Student: The target is competence/damage-inducible protein CinA from Leptospira.

Target sequence: MIAKTFTDVPGSSAYFYGGIISYDNSVKTGILGVKRNTLDEFGAVSRETAKEMAEGALDALGVDYSISVTGIAGPGGGTPQKKVGLVYFGIGQKNEGTEIHEHYFPFPRSSFREFAAHTGIYLLYDRLKRSA

Starting minibinder sequence: SEEEEIEEMMEEVLEEMREEIDRFFSQAMSPESKKGFKVVEVISSEDGFQLPFRVPIPRRVSEEELDRFLDRMKELMEEYQELMEELEELEEEQ

Tutor: All structures and outcomes here come from computed predictions of the binding interface, not from measurements.

Student: What happens in the first trial, with S44->D + F49->P in the binder?

Tutor: The pair is predicted to be severely damaging, so the starting design remains the reference. Binder S44, in strand 1, hydrogen-bonds to target K28 and V69, while F49, in strand 2, rests against target A73, F112 and R113. The mutant cannot be placed reliably. Proline may disrupt the strand, but neither mutation is isolated.

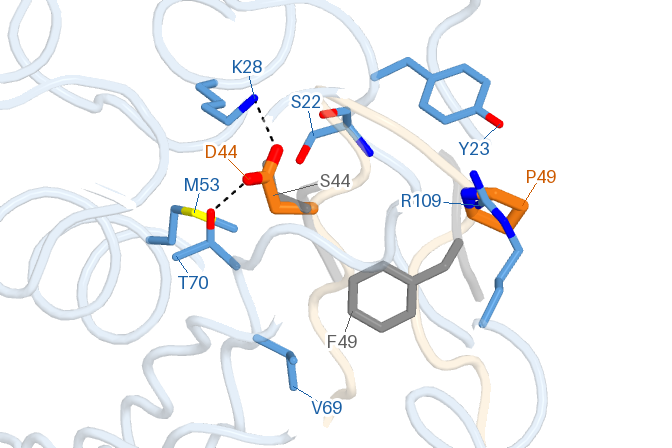
S44->D + F49->P near target K28, M53 and V69, with old side chains gray, new ones orange and target residues blue. Only one of the repeated predictions is pictured each time, with dashes for its possible hydrogen bonds; some don't hold up in repeat predictions, and the text doesn't count them.

Student: What about D47->F + F49->D?

Tutor: Predicted binding is about the same, and the reference stays. Loop residue 47 gives up a salt bridge to target R109, and D49 only grazes the target. In a shifted pose, however, F47 reaches target V69, F112, R113 and A116, suggesting that one aromatic ring substitutes for the other.

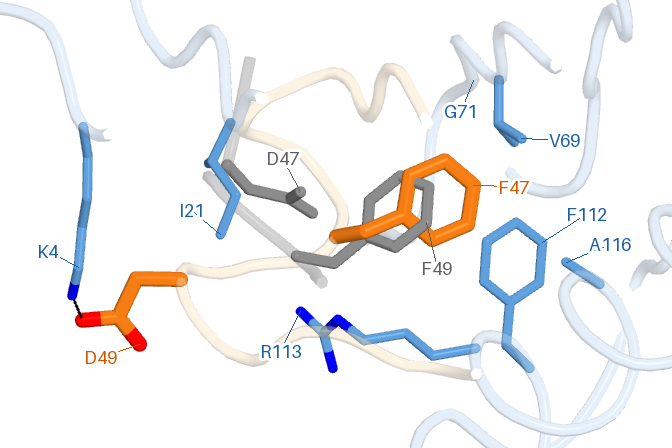
D47->F + F49->D near target I21, F112 and R113, with the old binder overlaid on the new pose.

Student: How does F37->L + L70->G fare?

Tutor: It comes out behind in the prediction and is dropped. The pose moves, and loop residue 37 keeps target Y65 and L128 but loses Y125. In helix 2, glycine gives up nearly all of leucine's contact with target Y122, Y125, D126 and K129. Glycine also tends to destabilize helices, though either mutation could be responsible.

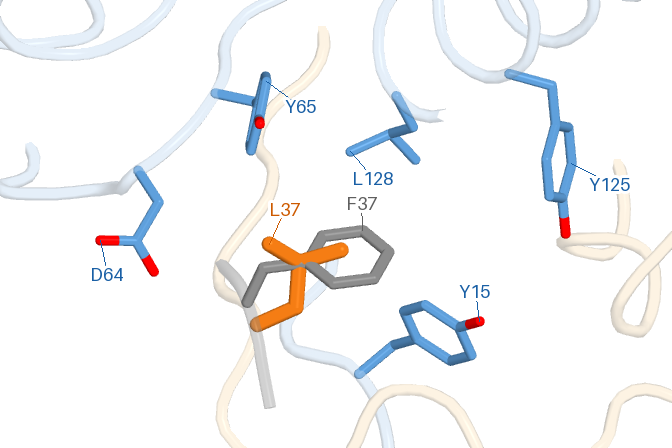
F37->L beside target Y65, Y125 and L128.

Student: And V42->M + E88->R?

Tutor: This design is predicted to bind more tightly and becomes the reference. In helix 2, R88 settles against target P106, which glutamate only brushed. In strand 1, M42 makes just glancing contacts, whereas valine met target L32, M53 and S68 and paired with the backbone of I67 and V69. These contacts don't readily explain the gain.

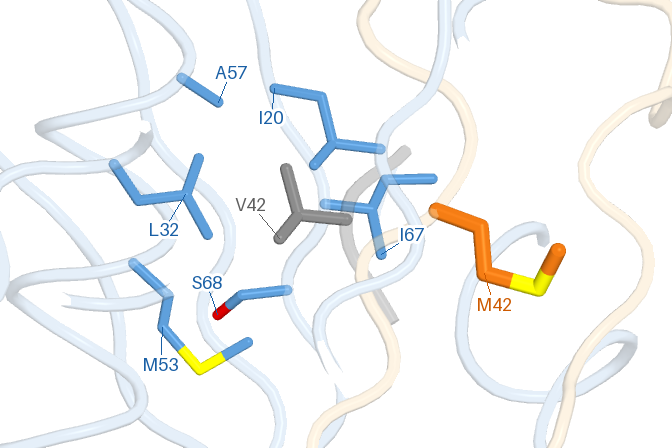
V42->M among target I20, L32, M53 and I67.

Student: What does Y80->N do alone?

Tutor: It is computed to be strongly unfavorable, so tyrosine stays. On helix 2, Y80 lies against target F107 and F115 and hydrogen-bonds to S111. Asparagine retains only F115, and binder M77 and Q81 lose their contacts with that ring. A small polar side chain probably covers this aromatic patch poorly.

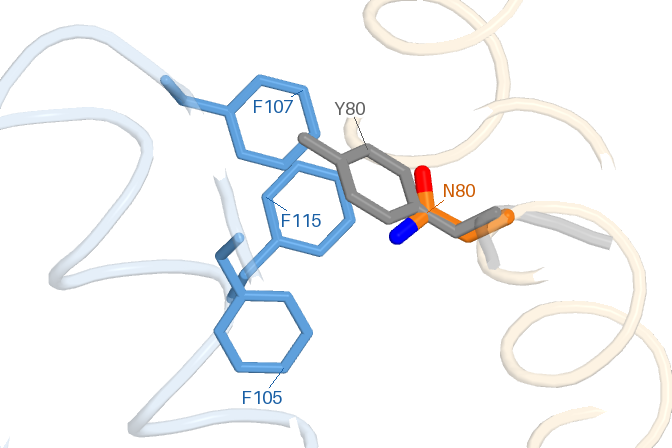
Y80->N near target F105, F107 and F115, with the old binder overlaid on the new pose.

Student: What comes of K38->F + S44->I, both in strand 1?

Tutor: The mutant is less likely to bind, by the model, and is set aside. As the pose shifts, I44 gains contact with target Y23 and a backbone hydrogen bond to G71. But position 38 loses target V63 and its backbone pairing with Y65, which may outweigh that gain.

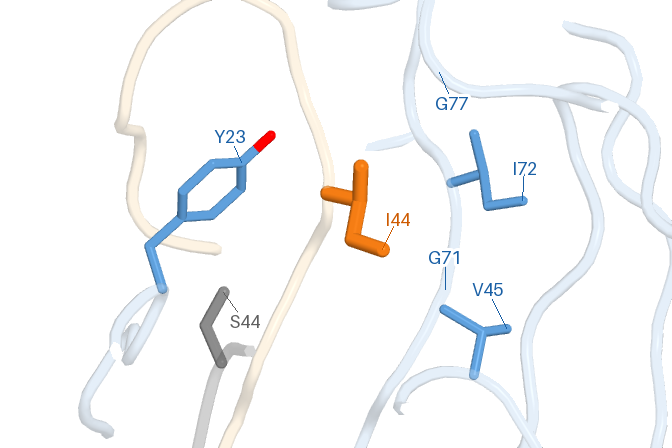
S44->I near target Y23 and G71, with the old binder overlaid on the new pose.

Student: How about M73->F in helix 2?

Tutor: It is predicted to bind more weakly, so methionine stays. The ring keeps target H118 and adds Y122, but binder L14 loses target S111 and F115. The rigid side chain may gain local contact at the expense of the neighboring helix's fit.

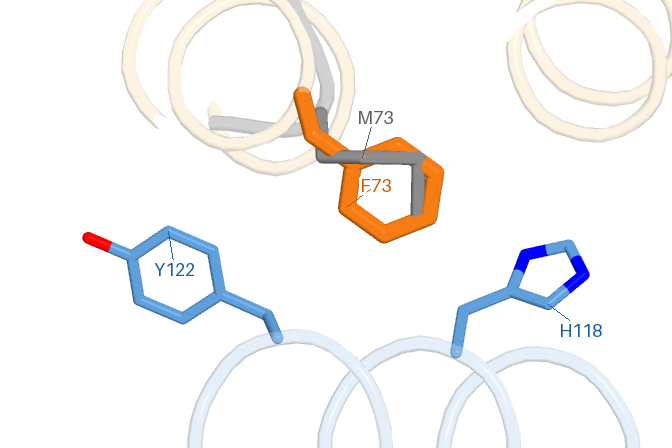
M73->F beside target H118 and Y122.

Student: What happens with V40->A + P58->G?

Tutor: The pair is predicted to be tolerated, leaving the reference unchanged. In strand 1, alanine loses target A57, L61 and S66 but keeps V63 and the backbone bonds to Y65 and I67. Loop residue 58 loses target Y125. Backbone pairing may matter more than side-chain size at 40, or new contacts elsewhere may compensate.

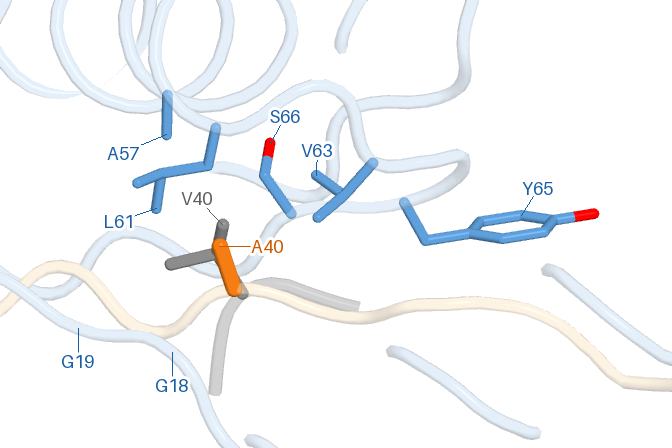
V40->A among target A57, L61, V63 and Y65.

Student: And S26->A + M84->L?

Tutor: That combination is computed to be unfavorable and is not kept. Position 26, in helix 1, has no lasting target contact either way. In helix 2, L84 keeps methionine's contact with target F107 and adds P106, so the contacts leave the decline unexplained.

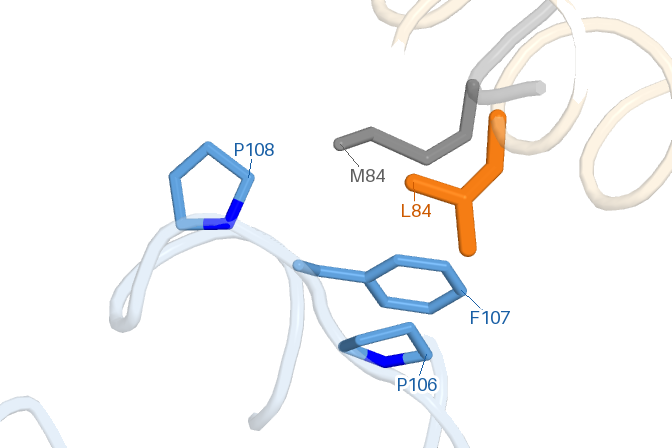
M84->L beside target P106, F107 and P108.

Student: What does S44->D + P52->L give?

Tutor: It comes out ahead in the prediction and is the new reference. Where serine made only light contacts, D44 forms a salt bridge with target R113. In strand 2, proline merely skimmed target A117, but L52 sits against M53, A57 and S68. The pose changes, with strand 2 apparently taking over a surface that strand 1 first occupied. S44->D also appeared in the damaging first trial, so its context seems to matter.

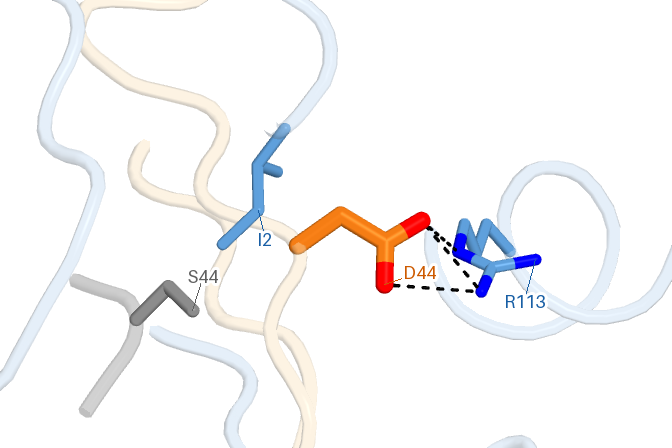
S44->D near target I2 and R113, with the old binder overlaid on the new pose.

Student: How does L14->F + M77->Y compare?

Tutor: It is predicted to bind much more weakly, and the reference holds. In helix 1, F14 touches target E114, F115 and H118, just as leucine did. In helix 2, Y77 trades target F115 for a hydrogen bond to H103. Binder E3 and E7 also lose their salt bridges to target R109. The two larger rings may crowd the helices, though their effects cannot be separated.

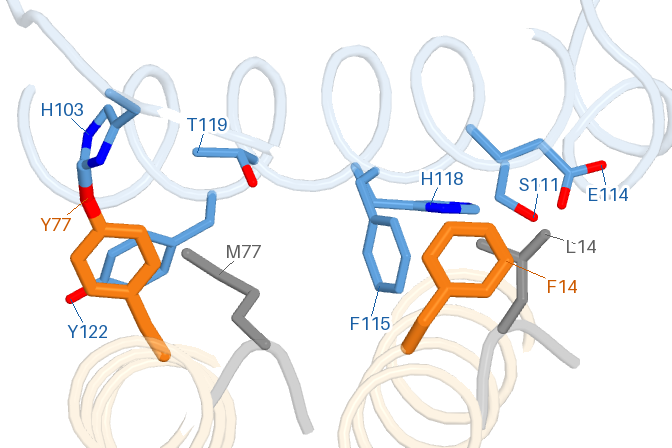
L14->F + M77->Y around target H103, F115, H118 and Y122.

Student: What about F53->A + M84->W?

Tutor: The prediction is essentially level, so neither is adopted. In strand 2, A53 keeps the backbone bond to target I67 but loses the ring's packing against I67 and A117. W84 contacts target P106 and F107 in place of F105 and P106. A loss and a gain could be cancelling.

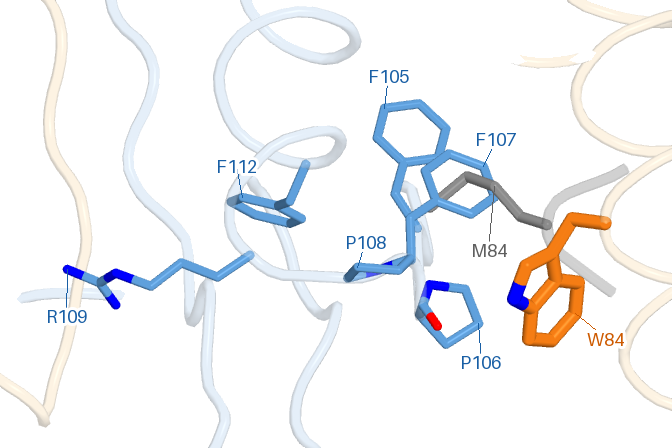
M84->W beside target F105, P106 and F107.

Student: And V40->L by itself?

Tutor: It is computed to be neutral, and valine stays. Both side chains touch target L61 in this pose, so the extra carbon seems to add little.

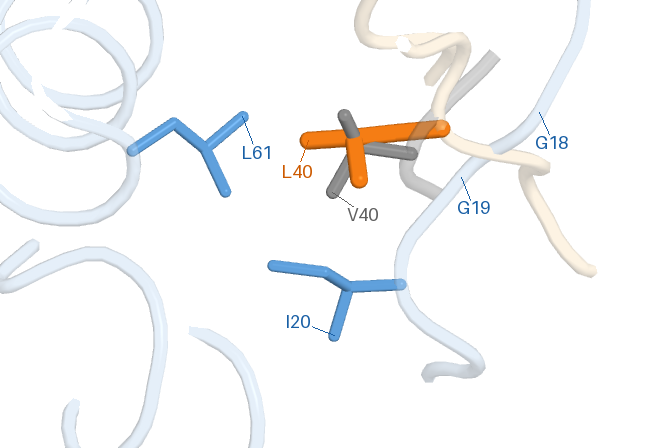
V40->L near target I20 and L61.

Student: What follows from E3->Q + K74->I?

Tutor: The design is about as likely to bind, by the model, and the reference stands. In helix 1, Q3 loses the salt bridge to target R109, suggesting that it is dispensable. In helix 2, I74 leans on target Y122 as lysine did, plausibly because both offer a hydrocarbon surface.

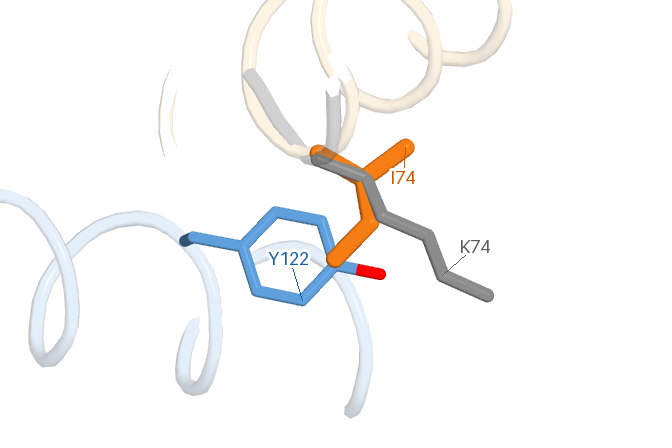
K74->I beside target Y122.

Student: How does D44->H + E91->D turn out?

Tutor: It is predicted to be tolerated, without displacing the reference. Position 44 exchanges its salt bridge to target R113 for a hydrogen bond to N25. In helix 2, the shorter D91 keeps target F107 but loses its bridge to R109. Neither charge pair appears essential.

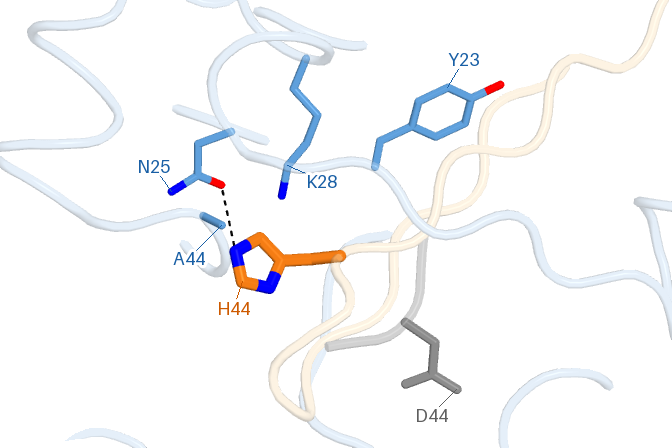
D44->H near target Y23, N25 and K28, with the old binder overlaid on the new pose.

Student: What about M42->L + F69->E?

Tutor: It falls far behind in the prediction and is discarded. L42 makes firmer contact with target I21, but in helix 2, E69 loses the ring's contact with target Y125, and the pose shifts. Putting a charge in a hydrophobic position is a plausible cause, though it isn't tested alone.

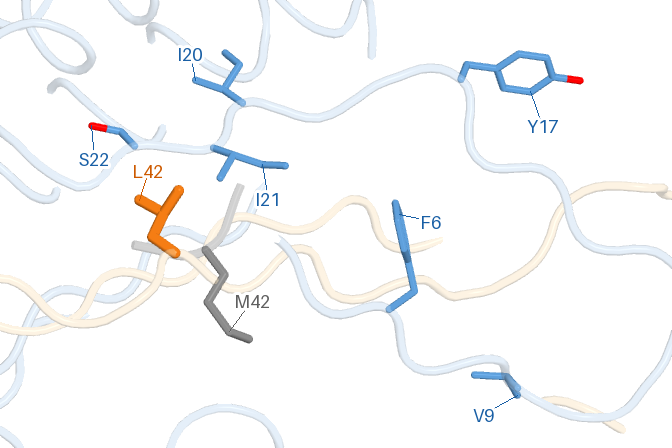
M42->L near target I20, I21 and S22.

Student: What does F25->L do in helix 1?

Tutor: It is predicted to be advantageous and joins the reference. Leucine keeps target Y125 while giving up Y15. Meanwhile, binder I21 gains target I121, and binder M84 gains target F112. The smaller side chain may let the helices seat better.

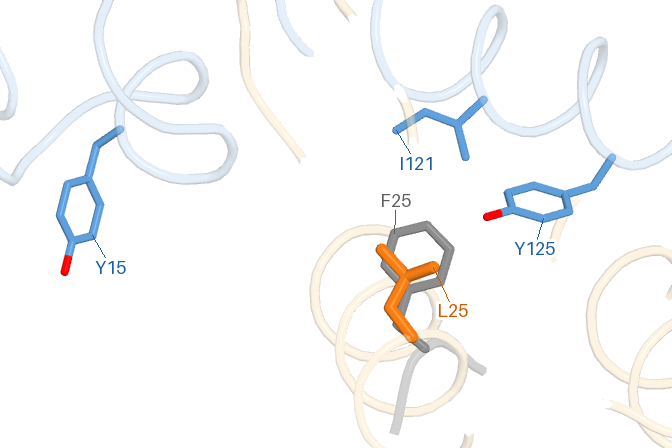
F25->L among target Y15, I121 and Y125.

Student: And Q50->P in strand 2?

Tutor: Weaker binding is predicted, so glutamine stays. Q50 touches target M53 and hydrogen-bonds to T70, whereas proline only grazes target Y23. The pose shifts, and binder F49 loses target V69. Proline removes the polar side chain and probably distorts the strand too.

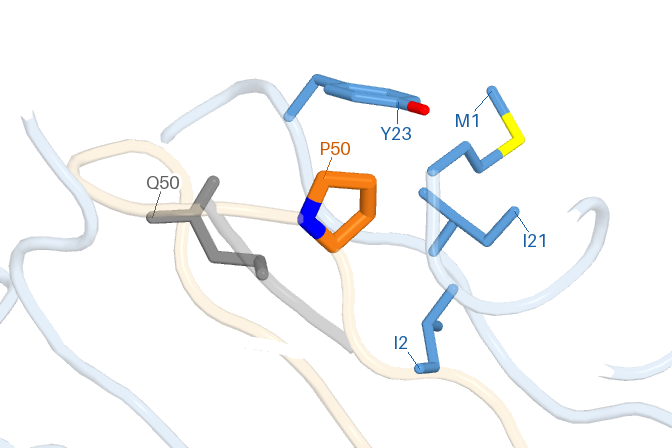
Q50->P near target I21 and Y23, with the old binder overlaid on the new pose.

Student: Which design is best overall?

Tutor: The one carrying F25->L + V42->M + S44->D + P52->L + E88->R. It comes out far ahead of the start in the prediction, with a confidently modelled interface.

Final sequence: SEEEEIEEMMEEVLEEMREEIDRFLSQAMSPESKKGFKVVEMIDSEDGFQLLFRVPIPRRVSEEELDRFLDRMKELMEEYQELMEELRELEEEQ

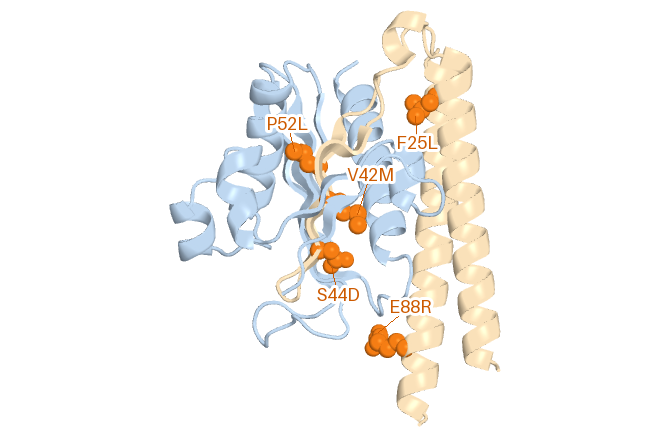
The final complex, with the target pale blue, the binder pale orange and side chains that differ from the start as orange spheres.

Student: So what does this target want from a binder?

Tutor: The predictions favor a paired strand together with broad hydrophobic cover. The backbones of binder F49, L51 and F53 pair with target G71, V69 and I67. Around that strand, they favor an aromatic ring near target F112 and R113, glutamine at binder 50 reaching target T70, and leucine at 52 against target M53 and A57, although that leucine arrived together with D44.

On the helices, binder L14, M17, M77 and Y80 surround target F115, while L25, F69 and L70 gather around target Y125. Fit seems to count for more than bulk: the model prefers leucine to phenylalanine at binder 25, methionine to phenylalanine at 73, and tyrosine to asparagine at 80. Positions 40 and 74, and the salt bridges from 3, 44 and 91, look more forgiving.

The predictions argue against proline at binder 50 and, on the weaker evidence of paired mutations, against proline at 49, a negative charge at 69, glycine at 70, and larger rings at 14 and 77 together.